The target is a protein from Clostridiaceae annotated as lactate dehydrogenase, and the sequence used may represent only one domain. Its site is a largely helical surface that mixes nonpolar side chains with polar and charged ones. The binder is an 85-residue minibinder that meets this surface with two helices, chiefly the second. All structures and binding effects described here are computed rather than measured.

Target sequence: MNNVAWIEYVGYLASILIGISMFMKDIVKLRFINLSGAILFTVYGFIIKSYPVAIVNLIISFTNIYYLFKMYNNDSK

Starting binder, the first lead: SEKLALVDFLAKEVIKFGFKVNDEVVEDMEEDFEEYIEEELEDGSDEEIEEAIEKYEDDRDQMYIQAFLNILQFIAFIYDKVMNQ

Computed backbone of the complex, before any changes:
């Protein structure tokens, strides 16, 4: 398949990861799985030049990283 | 346009499904938390119980926020797929 076909596969994989994350009852697991999907969507969006998709998921990636870092520090107390 | 109407329809379905899933997950979290309090923290001090309640409520609030963000991710993806295909 062409480069276009493989990048569309990345987009579908990202949506599957985000869908799986919605079923997690542990907020840490949810954010970690969503972060993975958000990173893939960010890459996907920049490659296909869909900048709304790329920017939204980039912001959400940083949000997830921030809260995971905050939650890890609180647990270490 | 037909494409915009399709996006609107699909977005509404994603919103309904996403919040339905989140409600079920939060309900399951609440059941697990109630069991935890009754079985493992029954002899806990008032402070231990209060801390557990505060942690649970914070986790629950974050679950609601994250569900909203997940729904936005799906809507953005659907918009791109419908409008750029």
């Amino acid at each position: 398949m062409n480069n276009v076909a493989w990048i569309e596969y990345v987009g579908y994989l990202a949506s599957i990861l985000i869908g799986i994350s919605m079923f997690m009852k542990d907020i840490v697991k949810l954010r970690f799985i969503n972060l993975s999907g958000a990173i893939l969507f960010t890459v996907y969006g920049f490659i296909i030049k869909s900048y709304p998709v790329a920017i939204v998921n980039l912001i959400i990636s940083f949000t997830n990283i921030y809260y995971l870092f905050k939650m890890y520090n609180n647990d270490s107390k | 346009s037909e494409k915009l109407a399709l996006v609107d329809f699909l977005a509404k379905e994603v919103i309904k499904f996403g919040f339905k899933v989140n409600d079920e997950v939060v309900e399951d979290m609440e059941e697990d938390f109630e069991e935890y309090i009754e079985e493992e923290l029954e002899d806990g001090s008032d402070e231990e119980i209060e801390e557990a309640i505060e942690k649970y409520e914070d986790d629950r609030d974050q679950m609601y926020i994250q569900a909203f963000l997940n729904i936005l991710q799906f809507i953005a993806f659907i918009y791109d797929k419908v409008m750029n295909q």

In round 1, Asn70Ser, in the binder's second helix, is predicted to help binding. Asn70 touches target Ile18 and Met22 and hydrogen-bonds to Ser21 and Asn34. Serine keeps only the Met22 contact and the Asn34 bond, which suggests that a small polar group fits this spot more comfortably. The edit is carried forward.

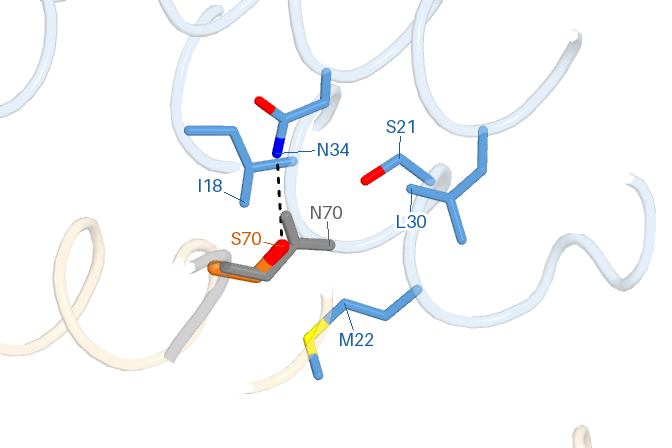
Asn70Ser beside target Ile18, Ser21, Met22 and Asn34, with the old side chain in gray, the new one in orange and target residues in blue. Here and below, any dashes link polar atoms that lie close in one sampled model; the text counts only contacts that most of the models share.

With round 2's Ala76Leu in place, the binder is expected to hold the target more tightly. Further along the second helix, Ala76 touches target Val53, whereas leucine reaches Val56. A longer aliphatic chain probably covers this nonpolar patch better, even though binder Gln66 and Lys81 lose their hydrogen bonds to target Asn64 and Tyr44. The edit is kept.

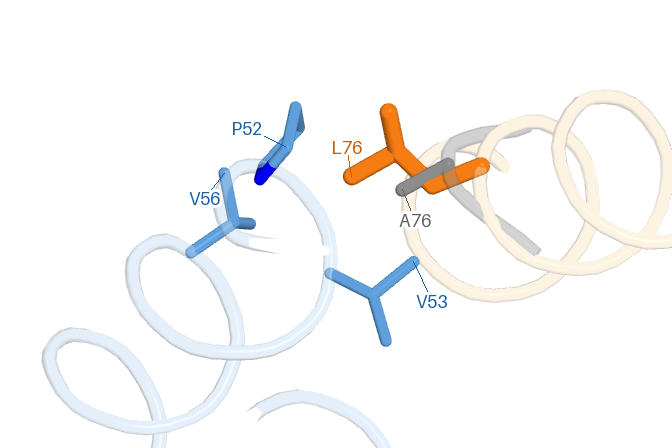
Ala76Leu with target Pro52, Val53 and Val56.

Round 3 combines Met29Lys and Met63Tyr, and the prediction is worse than for the current lead. In the first helix, Lys29 trades contact with target Lys25 for a hydrogen bond to its backbone. In the second, Tyr63 retains contact with target Ile27 and Leu30 and bonds to the backbone of Lys25 and Ile27. Binder Asp32, however, loses its salt bridge to Lys25. That loss, or the added positive charge near a lysine, may outweigh the new bonds. Both edits are dropped.

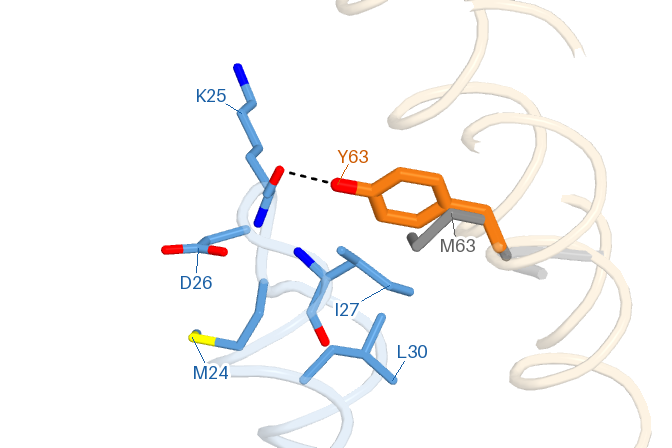
Met63Tyr with target Lys25, Ile27 and Leu30.

Versus the current lead, Phe77Met in round 4 is modelled to bind worse. Late in the second helix, Phe77 spans target Gly11, Tyr12, Ser15, Phe41 and Tyr44. Methionine reaches only the last two, and binder Lys81 loses contact with target Tyr12. A flexible chain apparently cannot replace a broad ring in this aromatic pocket, so Phe77 stays.

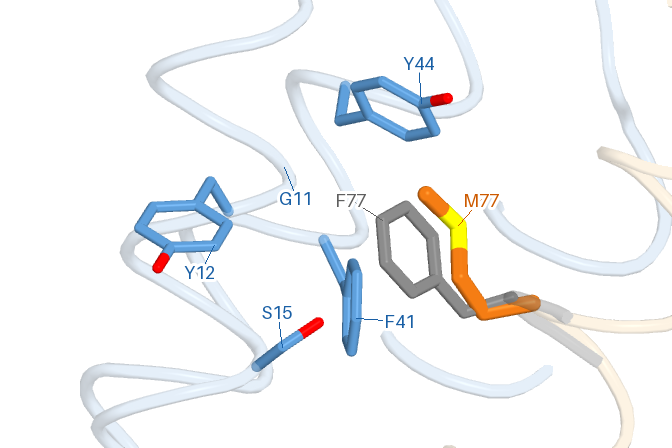
Phe77Met with target Gly11, Tyr12, Ser15, Phe41 and Tyr44.

The computed consequence of Leu72Val in round 5 is essentially unchanged binding. Leu72, in the second helix, rests against target Val56, while the shorter valine makes no lasting contact. The interaction seems dispensable, perhaps because binder Leu76 also covers Val56. The lead keeps Leu72.

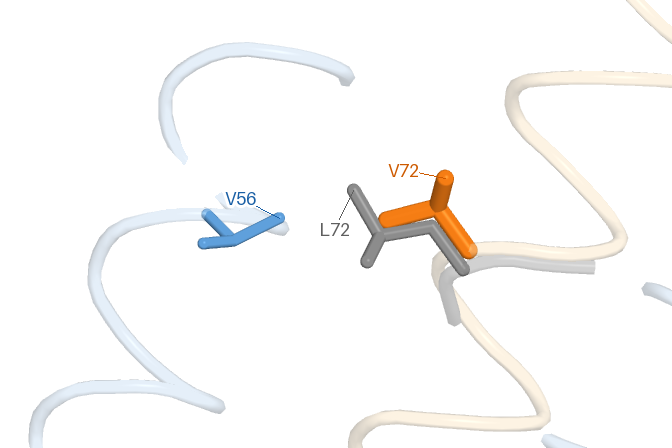
Leu72Val with target Val56.

In round 6, Val21Leu and the current lead come out about equal in predicted binding. Either side chain lies against target Met22 and Phe23 from the first helix, so the extra carbon finds no new partner. Val21 is retained.

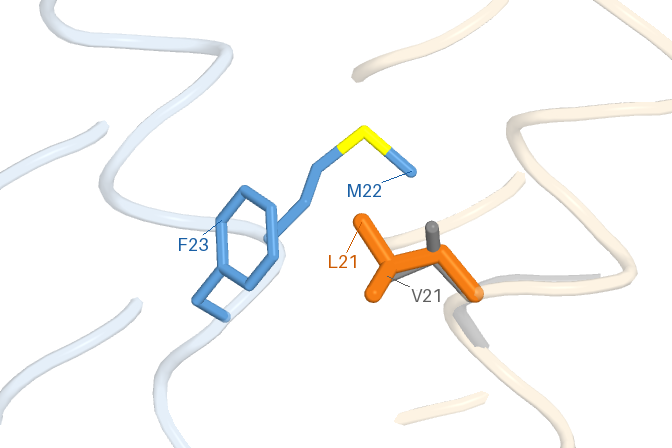
Val21Leu with target Met22 and Phe23.

Round 7's pair, Asp28Trp and Met29Tyr, is predicted to hurt binding. In the first helix, Trp28 replaces a salt bridge to target Lys25 with simple contact, and Tyr29 only grazes that lysine. Binder Met63 also comes away from target Ile27 and Leu30. Losing the charge pair is a plausible cause, though the edits cannot be separated. Neither is kept.

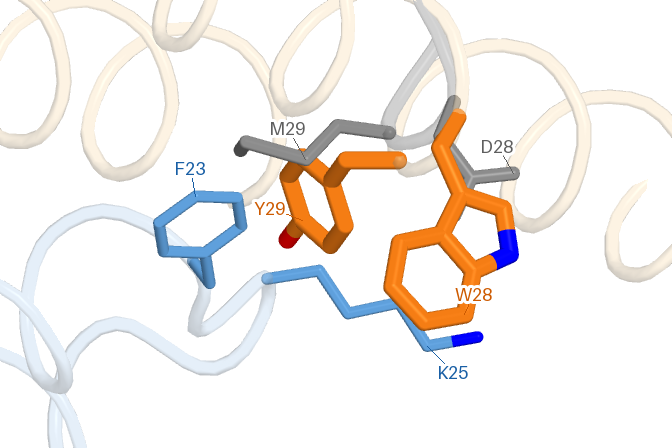
Asp28Trp and Met29Tyr with target Phe23 and Lys25.

Once Glu2Pro and Leu69Ile are introduced in round 8, the modelled binder holds the target more tightly. Position 2, at the start of the first helix, has no lasting target contact in either form, and position 69, in the second helix, meets target Ile60 in both. The contacts do not explain the gain, and neither edit can be credited alone. Both join the lead.

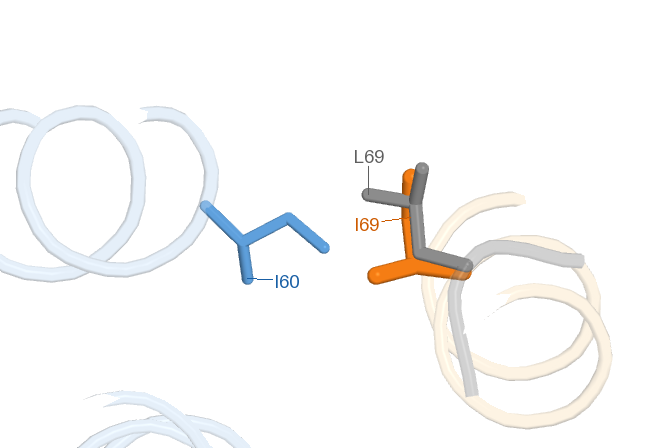
Leu69Ile with target Ile60.

Round 9 pairs Asp32Asn with Gln85Pro and yields a poorer prediction than the current lead. Neutral Asn32, in the first helix, gives up the salt bridge to target Lys25 and finds no other partner. Position 85, at the binder's tail, makes no steady contact before or after. The missing charge is the likelier cause, although an effect of the proline is not excluded. Both are discarded.

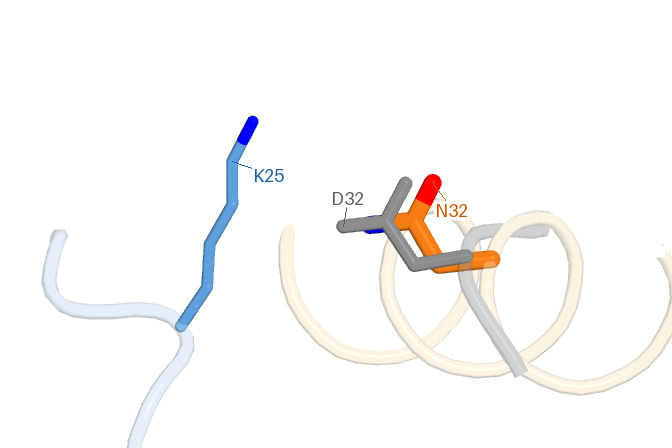
Asp32Asn with target Lys25.

Compared with the current lead, Gln73Leu in round 10 is expected to bind far worse. From the second helix, Gln73 lies against target Ile18 and Ile60 while hydrogen-bonding to Asn34 and Asn57. Leucine preserves the nonpolar contacts but forms neither bond, probably leaving the asparagines covered without a polar partner. Binder Leu76 also loses target Pro52 and Val53. Gln73 stays.

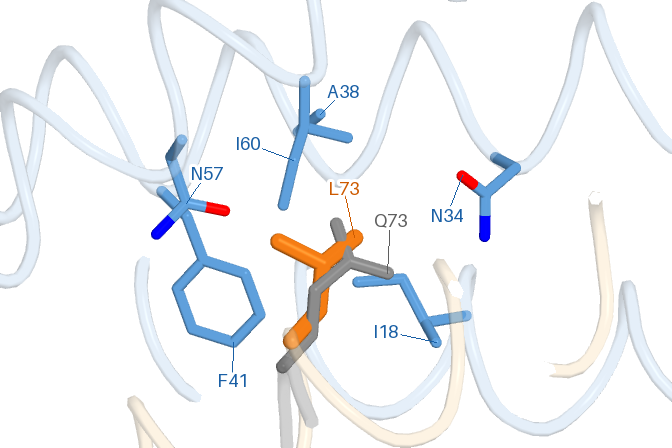
Gln73Leu with target Ile18, Asn34, Asn57 and Ile60.

The predicted effect of Lys55Arg in round 11 is negligible. Lys55, in the second helix, has no persistent target contact, and arginine merely brushes target Asp75. Exchanging one positive side chain for another seems to matter little at this fringe, and the lead is unchanged.

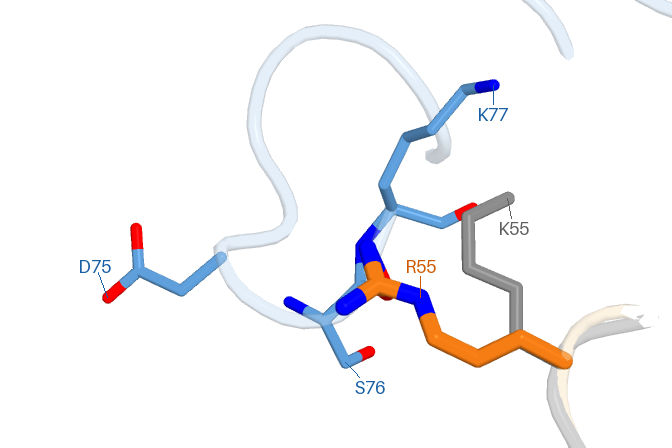
Lys55Arg with target Asp75, Ser76 and Lys77.

In round 12, Asp32Asn with Gln73Glu gives far weaker computed binding than the current lead. Asn32 again forfeits the salt bridge to target Lys25. Glu73 keeps its contacts with target Ile18 and Ile60 and its bond to Asn34, but loses the bond to Asn57. The drop exceeds that of round 9, which also includes Asp32Asn, hinting that a carboxylate unable to donate hydrogen bonds suits this spot poorly. Neither edit is adopted.

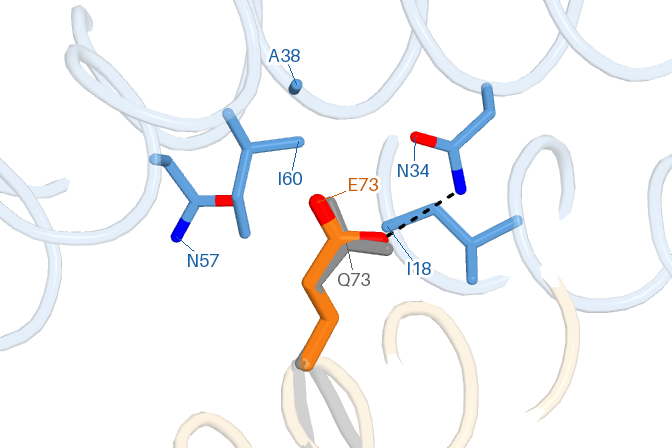
Gln73Glu with target Ile18, Asn34, Asn57 and Ile60.

Round 13's Met29Tyr and Phe77Arg together appear, by prediction, to impair binding. Position 29 only skims target Lys25 either way. Arg77 gains a salt bridge to target Glu8 and a bond to the Gly11 backbone, but gives up Tyr12, Ser15 and Tyr44. These polar gains may not repay the loss of the ring. Tyr29 could also contribute, since binder Met63 leaves target Ile27 and Leu30, as it does in round 7. The pair is set aside.

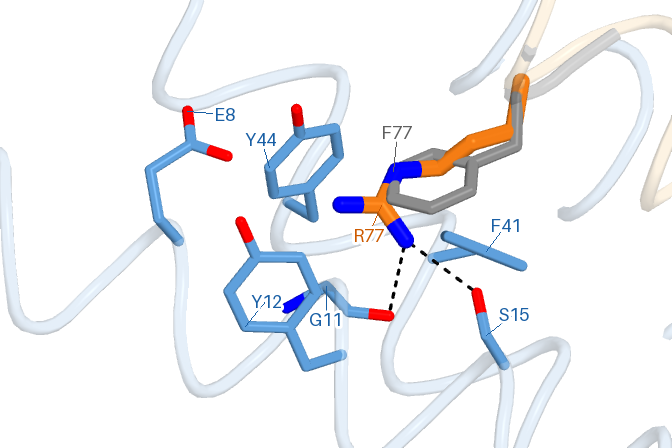
Phe77Arg with target Glu8, Gly11, Tyr12, Ser15, Phe41 and Tyr44.

With Ala67Phe and Ser70Trp in round 14, the binder is expected to hold the target far more loosely. Both lie in the second helix. Phe67 loses alanine's faint contact with target Met22. Trp70 spreads over target Ile18, Ser21, Met22 and Leu30 and hydrogen-bonds to Ser21 instead of Asn34, while binder Gln66 loses its bond to target Arg31. Crowding would fit the preference for serine in round 1, although either ring could be responsible. Neither is retained.

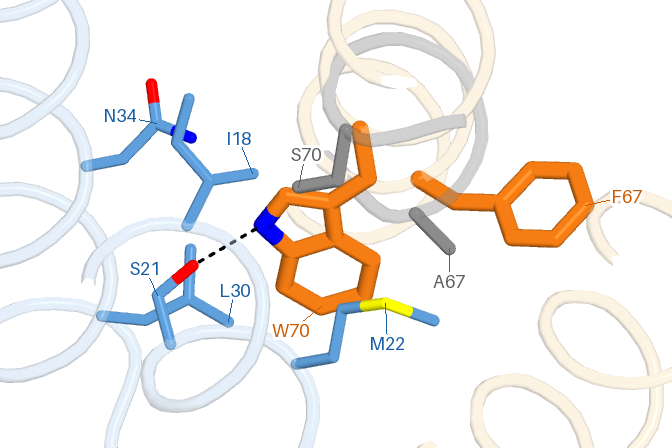
Ser70Trp and Ala67Phe with target Ile18, Ser21, Met22, Leu30 and Asn34.

Round 15 brings Gly18Tyr and Phe77Leu, and the prediction falls far below that of the current lead. In the first helix, Tyr18 settles against target Met22, which glycine scarcely reaches. Leu77, like methionine earlier, touches only target Phe41 and Tyr44, and the contact between binder Lys81 and target Tyr12 again disappears. An underfilled pocket probably contributes, but the share due to Tyr18 is unknown. Both edits are dropped.

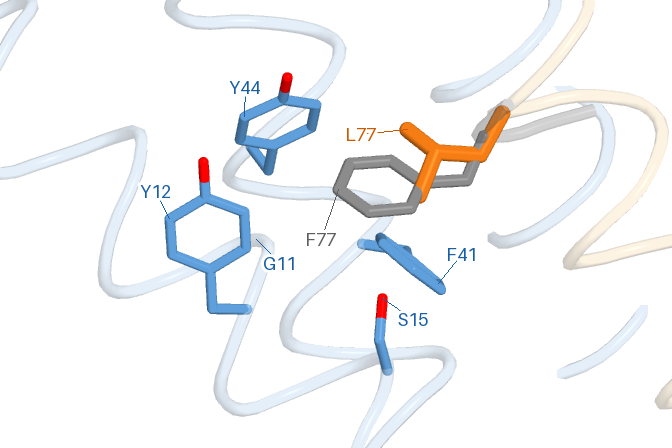
Phe77Leu with target Gly11, Tyr12, Ser15, Phe41 and Tyr44.

Relative to the current lead, Met63Phe in round 16 is modelled to bind worse. The ring keeps methionine's contacts with target Lys25, Ile27 and Leu30 and adds Asp26, but binder Asp59 loses contact with target Ile27. A flexible chain may fit here better than a rigid ring, consistent with the tyrosine variant of round 3. Met63 stays.

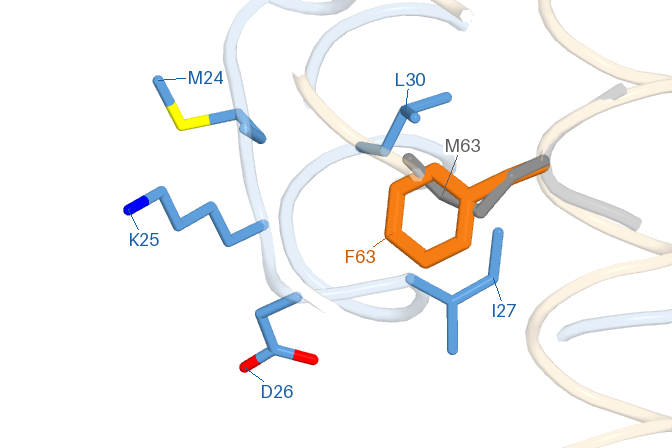
Met63Phe with target Lys25, Asp26, Ile27 and Leu30.

The best design overall is the lead from round 8, carrying Glu2Pro, Leu69Ile, Asn70Ser and Ala76Leu. It is predicted to bind far better than the starting design, and its interface is modelled with confidence.

Final binder: SPKLALVDFLAKEVIKFGFKVNDEVVEDMEEDFEEYIEEELEDGSDEEIEEAIEKYEDDRDQMYIQAFISILQFILFIYDKVMNQ

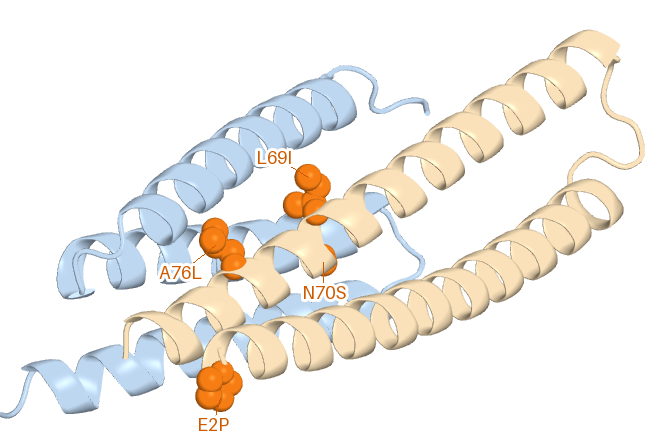
The final complex, with the target in pale blue, the binder in pale orange and side chains that differ from the start as orange spheres.

For this target, the predictions favor an interface carried by the binder's second helix. They call for glutamine at 73 to hydrogen-bond with target Asn34 and Asn57, and phenylalanine at 77 to fill the pocket between target Gly11, Tyr12, Ser15, Phe41 and Tyr44. They also favor a small polar residue at 70, leucine over alanine at 76 against target Pro52, Val53 and Val56, and flexible methionine at 63 against target Ile27 and Leu30. Position 69 stays aliphatic beside target Ile60, while binder positions 21, 55 and 72 tolerate the conservative swaps tried.

The predictions disfavor removing the amide at 73, removing the ring at 77 or placing a ring at 63. On the less direct evidence of paired edits, they also argue against bulky aromatics around 67 and 70, and for keeping binder Asp28 and Asp32 acidic opposite target Lys25.